Researcher: The target is an ADF-H domain-containing protein from Mollusca: MASGVAVSDECIRVYDEIKMGHQWLYIIYRVSEDLRTIIVEEKAGHDKTYQDFVARLKQAEAKRQCRYAVFDVRFIQNDVPQERLAFFLWSPDMATIKQKMIYTSSKQALRNKMRGIHAEIQCTEDSDLTMSNILERICSKYT

The starting nanobody, numbered sequentially along its chain, is: DVQLVESGGGLVQPGGSLRLSCAASESNFSGYIMAWYRQGPGEQRELVAVIFSSGITIYADSVKGRFTISRDNAKNMVYLLMSNLRPEDTAVYYCNRGSDSPWGQGTQVTVSS

Predicted complex (target, then binder):
Amino acid sequence: MASGVAVSDECIRVYDEIKMGHQWLYIIYRVSEDLRTIIVEEKAGHDKTYQDFVARLKQAEAKRQCRYAVFDVRFIQNDVPQERLAFFLWSPDMATIKQKMIYTSSKQALRNKMRGIHAEIQCTEDSDLTMSNILERICSKYT
Amino acid sequence: DVQLVESGGGLVQPGGSLRLSCAASESNFSGYIMAWYRQGPGEQRELVAVIFSSGITIYADSVKGRFTISRDNAKNMVYLLMSNLRPEDTAVYYCNRGSDSPWGQGTQVTVSS
Repeated sequence: MASGVAVSDECIRVYDEIKMGHQWLYIIYRVSEDLRTIIVEEKAGHDKTYQDFVARLKQAEAKRQCRYAVFDVRFIQNDVPQERLAFFLWSPDMATIKQKMIYTSSKQALRNKMRGIHAEIQCTEDSDLTMSNILERICSKYT
Repeated sequence: DVQLVESGGGLVQPGGSLRLSCAASESNFSGYIMAWYRQGPGEQRELVAVIFSSGITIYADSVKGRFTISRDNAKNMVYLLMSNLRPEDTAVYYCNRGSDSPWGQGTQVTVSS
């Protein structure tokens, strides 16, 4: 069931920047404190790392909160270099029930604005966030 | 469809240098991954260097420190600067966009004394 949470125009604009130009390494989205709008929390350039991205998700976990994110995953498979956008639902086990419910019910509203996502990944704990696990999810989706 | 034309190959002595060029006909060139591959006599084609759309580069271990990939998005050009060339670098060199893009004819590099 959809939550009725709105998607801010900035969410769409920043997504187009990563999709069309690979301008960002990652974007982190959150639901606003009044729970009415999905907003951009952070956009990070290629001077950042996957470890920086995980650290930001862990900061939300410390607040018992969920996040959405898009990450520009770069890898080489069978001598073919790839750039693939992965969508994350970060829903840590320690997040409040209210956080988990609003993020689950609002996800589709955000995803409807995001054409070109290669894989959607739900993560609840640290082991879900390893790059090897992410790559397995991305590569196995198109056997 | 994109057309890719390789040039700049030739005969060179060991330790020498060459600069390969790849001209692309595509107007949105800056959004693509570009890569150089090579195929030696009797060998399979192998990845040599990659430049991602972000500008980040990756190299095969056999050429790391000797080869440099670069791009000029305004001119739709990709380059491979090859230094300290060795006989085992002898191959036909190809540029490509990744998976299903057609291969060009390549440019021959021969390293021989």

Modeller: Every structure and binding outcome here is computed, not measured.

Researcher: How does changing the binder's isoleucine 33 to tyrosine and phenylalanine 52 to asparagine alter the interaction?

Modeller: The predicted interaction is greatly diminished. Ile33 in CDR1 rests against the target's Pro81, Gln82 and Glu83, and Phe52 in CDR2 against its Arg74, Pro81 and Glu83. The variant has no reliable pose, perhaps because that shared packing is disrupted.

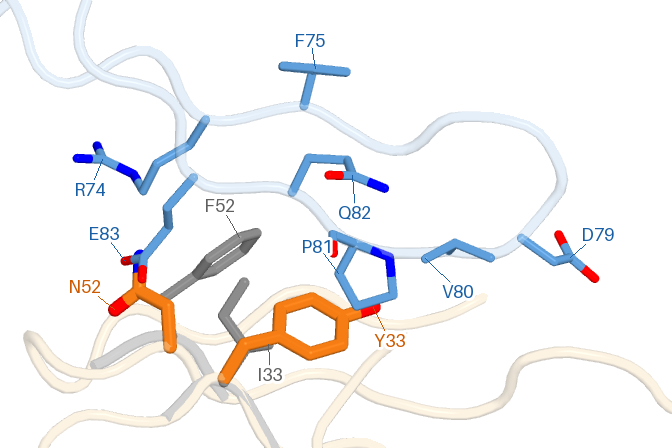
Isoleucine 33 to tyrosine and phenylalanine 52 to asparagine on the earlier pose, with old side chains gray, new ones orange and target residues, including Pro81, blue. Here and below, any dashes link polar atoms that lie close in one sampled model; some don't hold up in repeat predictions, and the text doesn't count them.

Researcher: Is binding worse with isoleucine 56 to valine and serine 99 to arginine?

Modeller: No, it's predicted to be better, making this the current lead. The smaller Val56 still meets target His46 and Arg74. In CDR3, Ser99 grazed target Val80, while Arg99 sits near the target's similarly charged Arg84. These contacts don't explain the gain.

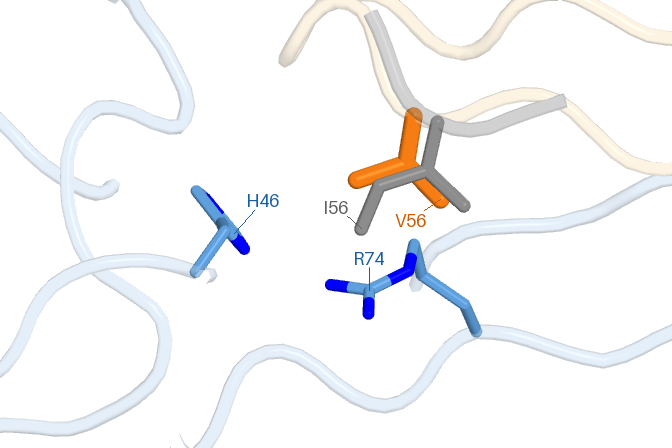
Isoleucine 56 to valine, beside target His46 and Arg74.

Researcher: I only have budget for improvements. Does isoleucine 33 to phenylalanine with valine 56 to aspartate qualify?

Modeller: It doesn't; predicted binding falls sharply, with no dependable placement. The ring may crowd the target's Pro81 to Glu83 stretch, or aspartate may poorly replace valine's nonpolar contact with target His46 and Arg74.

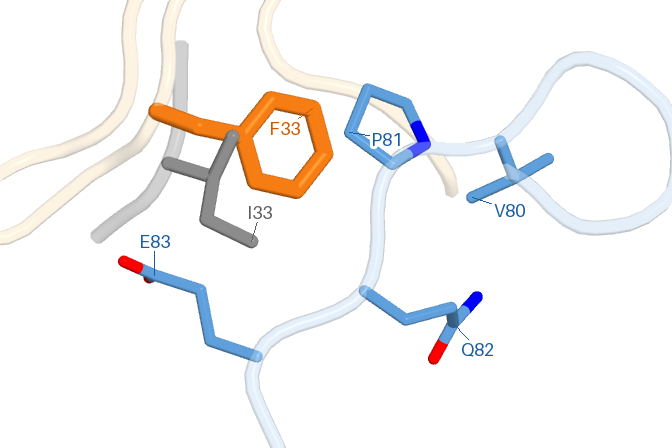
Isoleucine 33 to phenylalanine, beside target Val80 to Glu83.

Researcher: Is valine 50 to serine with arginine 99 to tyrosine an improvement or a regression?

Modeller: A large predicted regression, and the pose is uncertain. Val50 in CDR2 lies against target Pro81, whose nonpolar ring probably suits serine less, though this round cannot separate the two substitutions.

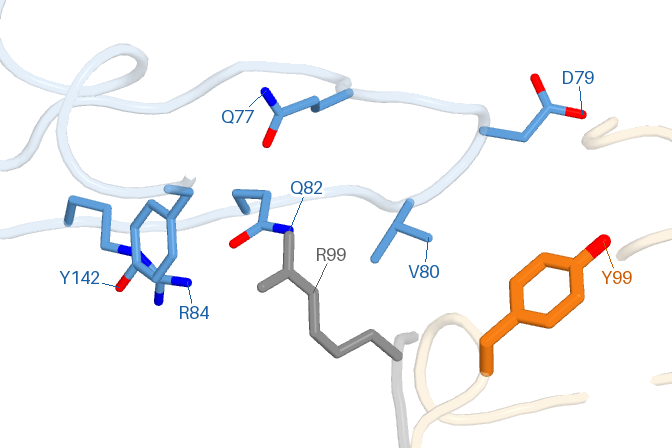
Arginine 99 to tyrosine, near target Val80 and Arg84.

Researcher: Can I order valine 56 to asparagine with arginine 99 to tyrosine without losing binding?

Modeller: No, expect a steep drop. Tyr99 trades arginine's proximity to target Arg84 for packing against target Val80, but Asn56 only brushes the target's His46 and Arg74. Losing valine's fit there may be the cost.

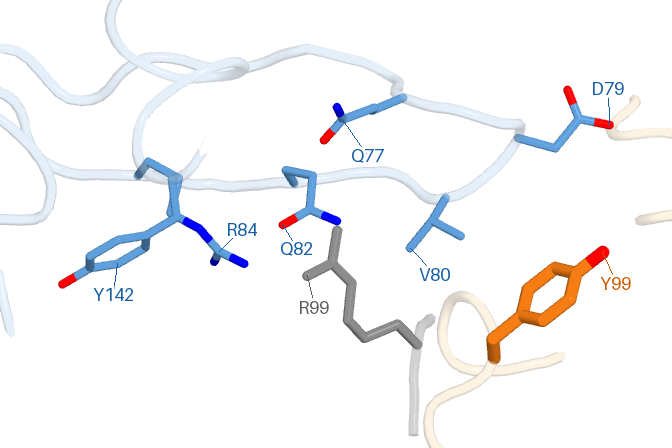
Arginine 99 to tyrosine, with target Val80, Gln82 and Arg84.

Researcher: What do serine 53 to threonine and isoleucine 58 to aspartate do to the interaction?

Modeller: They enhance it in the prediction, and both CDR2 substitutions carry forward. Thr53 gives up serine's contact with target His22 but keeps the hydrogen bond to target Glu83, adding a backbone hydrogen bond and packing there. Its extra methyl may improve the fit. Asp58 only skims target Ile76, where isoleucine packed.

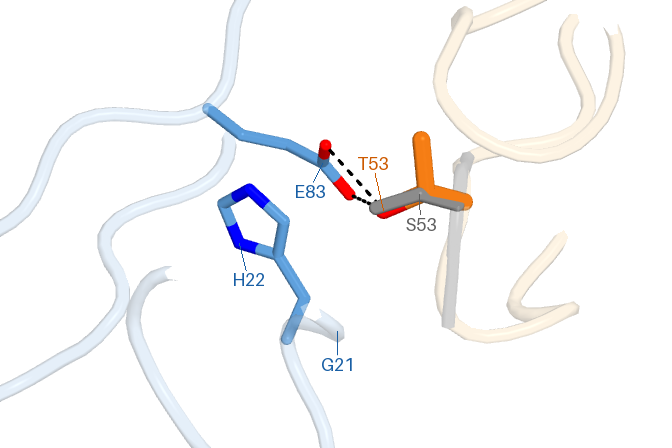
Serine 53 to threonine, beside target His22 and Glu83.

Researcher: Is serine 54 to leucine with arginine 97 to phenylalanine worse than the current lead?

Modeller: Yes, far worse as modelled. Leu54 extends serine's contact with target His46 to His22 and Gln23, while neither residue at binder position 97 steadily touches the target. Binder Tyr37 and Val56 lose packing against target Asp79 and His46 respectively, suggesting a shifted fit.

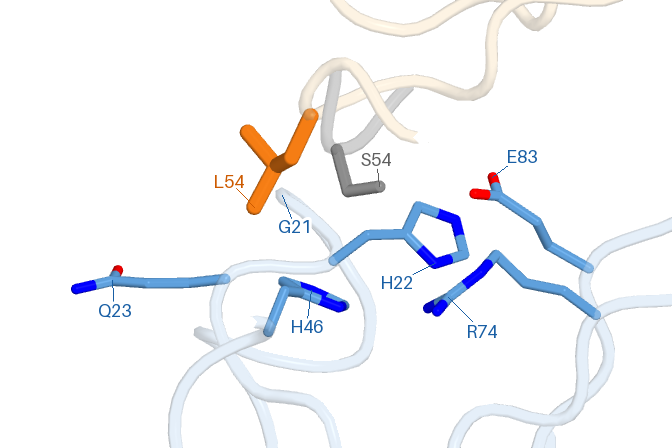
Serine 54 to leucine, among target His22, Gln23 and His46.

Researcher: Do isoleucine 33 to tyrosine, valine 56 to glutamate and glycine 98 to methionine earn a place in my budget?

Modeller: They don't; computed binding drops heavily, and no convincing pose emerges. Two branched, nonpolar packing residues are replaced, and methionine may not fit where glycine grazed target Val80.

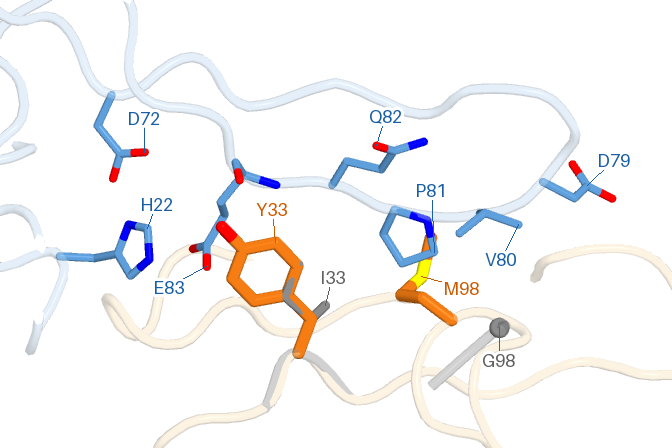
Isoleucine 33 to tyrosine and glycine 98 to methionine, overlaid on the earlier pose near target Val80 and Pro81.

Researcher: Improvement or regression: alanine 35 to glycine, serine 54 to threonine and valine 56 to alanine?

Modeller: A large predicted regression, without a trustworthy pose. Ala35 only brushed target Pro81, whereas Ser54 and Val56 both leaned on target His46. Branching one and shortening the other may spoil that fit.

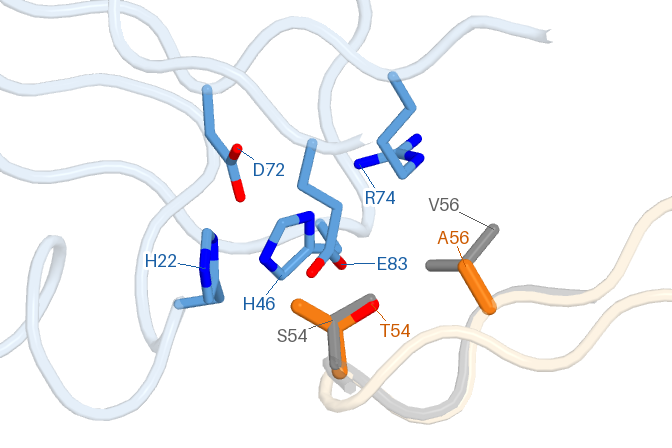
Serine 54 to threonine and valine 56 to alanine, overlaid on the earlier pose near target His46 and Arg74.

Researcher: Can I safely order phenylalanine 52 to valine with valine 56 to proline?

Modeller: No, predicted binding falls steeply, and the placement is unresolved. Both original residues touch target Arg74. Valine lacks the ring's reach, and proline may distort CDR2.

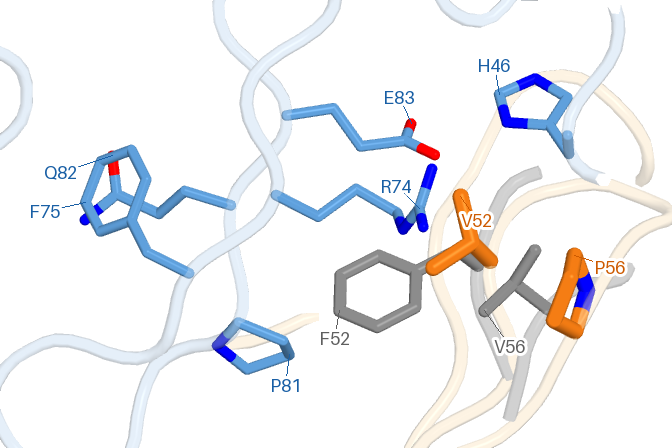
Phenylalanine 52 to valine and valine 56 to proline, overlaid on the earlier pose near target Arg74.

Researcher: How do phenylalanine 52 to tryptophan and aspartate 58 to alanine affect the interaction?

Modeller: The predicted interaction is about unaltered, so the current lead stays. Trp52 keeps phenylalanine's contacts, reaches target Ile76 and hydrogen-bonds to the backbone of target Gln82. Possibly offsetting that, Ala58 has no steady contact, and binder Thr53 loses its backbone hydrogen bond to target Glu83.

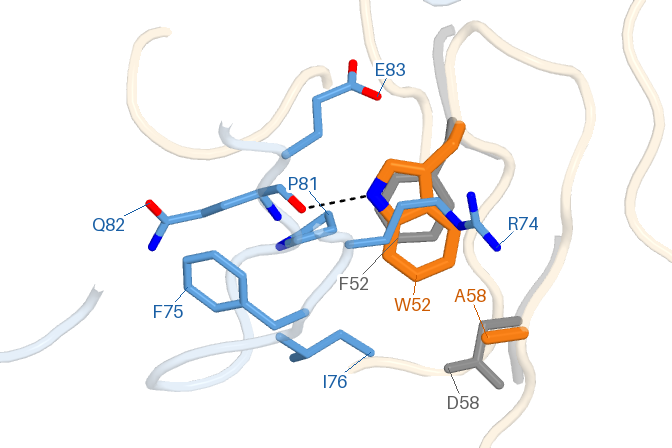
Phenylalanine 52 to tryptophan and aspartate 58 to alanine, near target Ile76 and Gln82.

Researcher: Is binding worse with isoleucine 33 to serine, phenylalanine 52 to valine and threonine 53 to lysine?

Modeller: Yes, much worse in the prediction, with no credible pose. All three original residues touch target Glu83. Lysine could pair with that acid, but apparently cannot make up for what is removed.

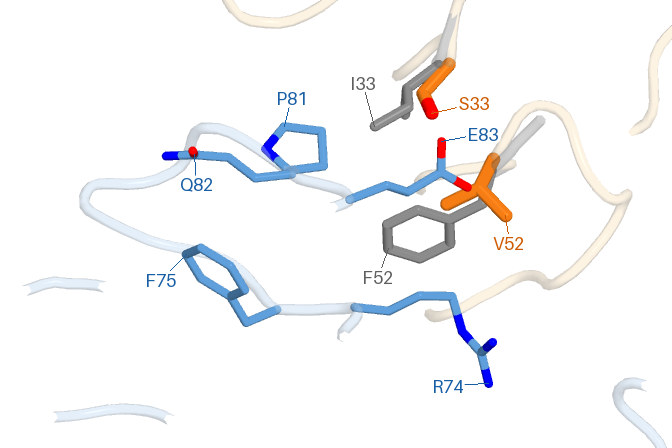
Phenylalanine 52 to valine and isoleucine 33 to serine, overlaid on the earlier pose near target Pro81 and Glu83.

Researcher: Does isoleucine 33 to valine with phenylalanine 52 to aspartate qualify for funding?

Modeller: It doesn't; modelled binding plunges, leaving the pose in doubt. Both substitutions reduce the nonpolar surface available to target Pro81, and aspartate may repel target Glu83.

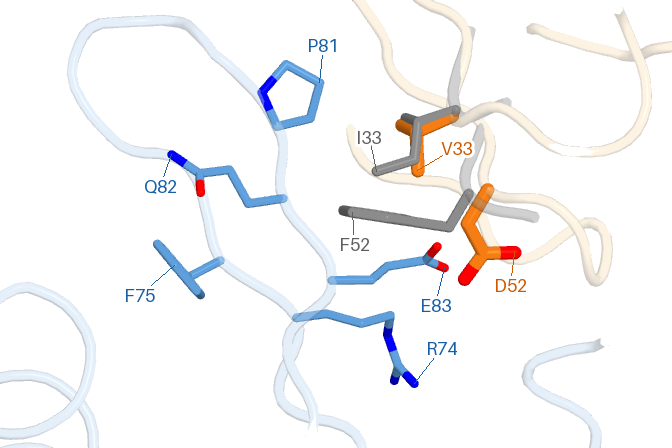
Phenylalanine 52 to aspartate and isoleucine 33 to valine, overlaid on the earlier pose near target Pro81 and Glu83.

Researcher: Is valine 50 to phenylalanine with threonine 53 to arginine a step forward or back?

Modeller: A predicted step back. Phe50 keeps target Pro81 and adds Ile76, while Arg53 gains a salt bridge to target Glu83 and a hydrogen bond to target His22. However, binder Tyr37 stops packing against target Asp79, so the added bulk may unsettle the framework contact.

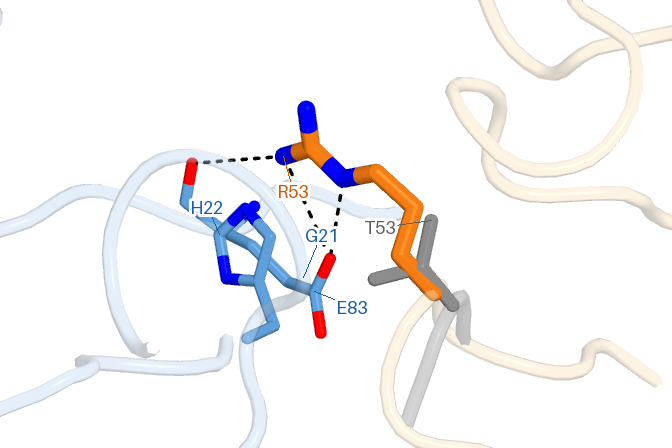
Threonine 53 to arginine, beside target His22 and Glu83.

Researcher: Can I order valine 50 to proline, phenylalanine 52 to tyrosine and aspartate 100 to arginine without worry?

Modeller: Yes, binding is expected to improve, and this becomes the current lead. Pro50 still meets target Pro81, and Tyr52 retains target Arg74, Pro81 and Glu83. Binder position 100 has no steady contact before or after. Binder Arg99 gains packing against target Asp79, while Thr53 loses its backbone hydrogen bond to target Glu83. No single substitution can take the credit.

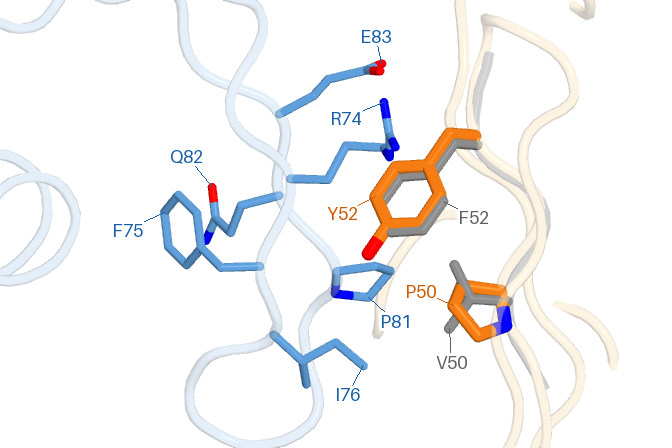
Phenylalanine 52 to tyrosine and valine 50 to proline, beside target Arg74, Pro81 and Glu83.

Researcher: How does the interaction change with tyrosine 52 to arginine and threonine 53 to isoleucine?

Modeller: It is predicted to weaken greatly, with no settled pose. Isoleucine lacks threonine's hydroxyl for bonding to target Glu83, and arginine may repel target Arg74.

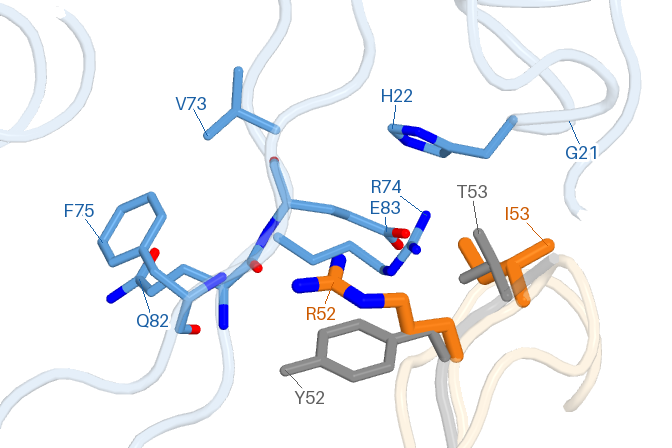
Tyrosine 52 to arginine and threonine 53 to isoleucine, overlaid on the earlier pose near target Arg74 and Glu83.

Researcher: Do tyrosine 52 to arginine, serine 54 to aspartate and aspartate 58 to glutamate make binding worse?

Modeller: Yes, far worse as computed. Arg52 and Asp54 form salt bridges with target Glu83 and Arg74 respectively, and Glu58 still just grazes target Ile76. But Arg52 leaves target Pro81 and sits near the positive Arg74. Binder Thr53 also loses target Glu83, and Ile33 loses target Gln82. Charge pairing seems a poor replacement for that fit.

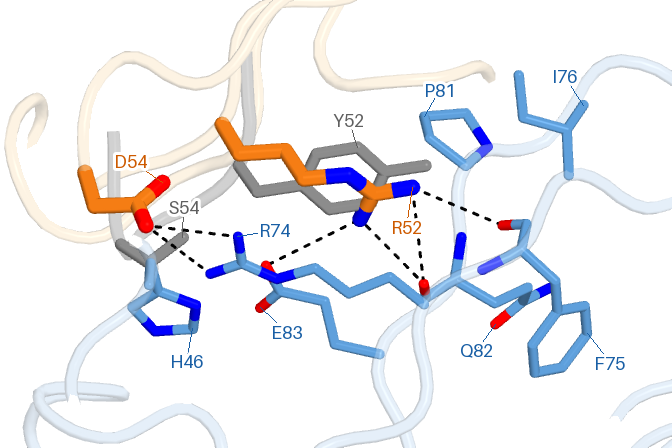
Tyrosine 52 to arginine and serine 54 to aspartate, near target Arg74 and Glu83.

Researcher: Are valine 56 to isoleucine, aspartate 58 to tyrosine and glycine 98 to serine worth my budget?

Modeller: They aren't; predicted binding goes down. Ile56 keeps valine's contacts, Tyr58 brushes target Arg74 instead of Ile76, and Ser98 hydrogen-bonds to the backbone of target Pro81. Binder Tyr52 also gains hydrogen bonds to the target backbone, but Thr53 loses packing against target Glu83. The contacts don't clearly explain the decline.

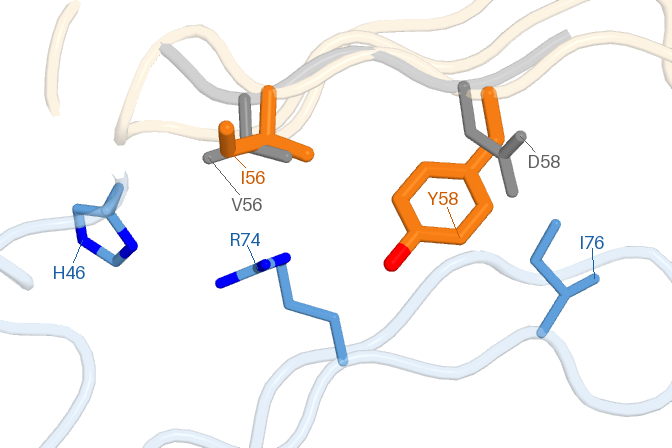
Valine 56 to isoleucine and aspartate 58 to tyrosine, near target His46, Arg74 and Ile76.

Researcher: Which design is best overall?

Modeller: The one carrying Pro50, Tyr52, Thr53, Val56, Asp58, Arg99 and Arg100. It has a confidently modelled interface and is predicted to bind far better than the start: DVQLVESGGGLVQPGGSLRLSCAASESNFSGYIMAWYRQGPGEQRELVAPIYTSGVTDYADSVKGRFTISRDNAKNMVYLLMSNLRPEDTAVYYCNRGRRSPWGQGTQVTVSS

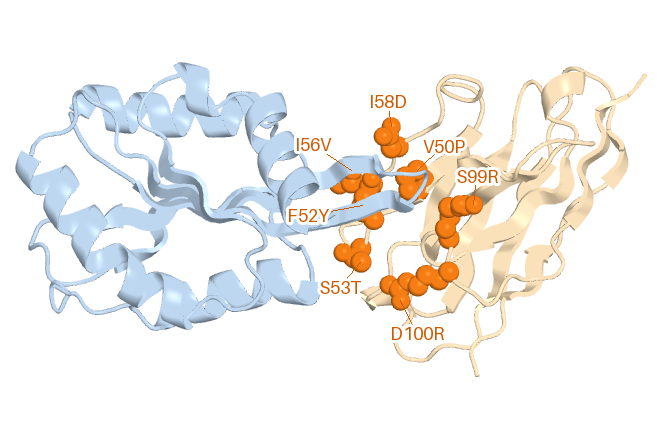
The final complex, with the target pale blue, the binder pale orange and side chains that differ from the start as orange spheres.

Researcher: What does this target want from a binder?

Modeller: The predictions favor close packing around the target's strand residues Arg74, Pro81 and Glu83. On the binder, that means isoleucine at 33, an aromatic ring at 52, a compact nonpolar residue at 50 and a small hydroxyl-bearing one at 53. They also favor serine at 54 and valine at 56 against target His46, with framework Tyr37 and Leu47 hydrogen-bonding to target Asp79 and binder Arg99 packing alongside.

They disfavor replacing Ile33, losing the ring at 52, putting polar residues, alanine or proline at 56, and adding bulk or salt bridges at the expense of existing contacts. Because every round combines substitutions, these preferences remain inferences.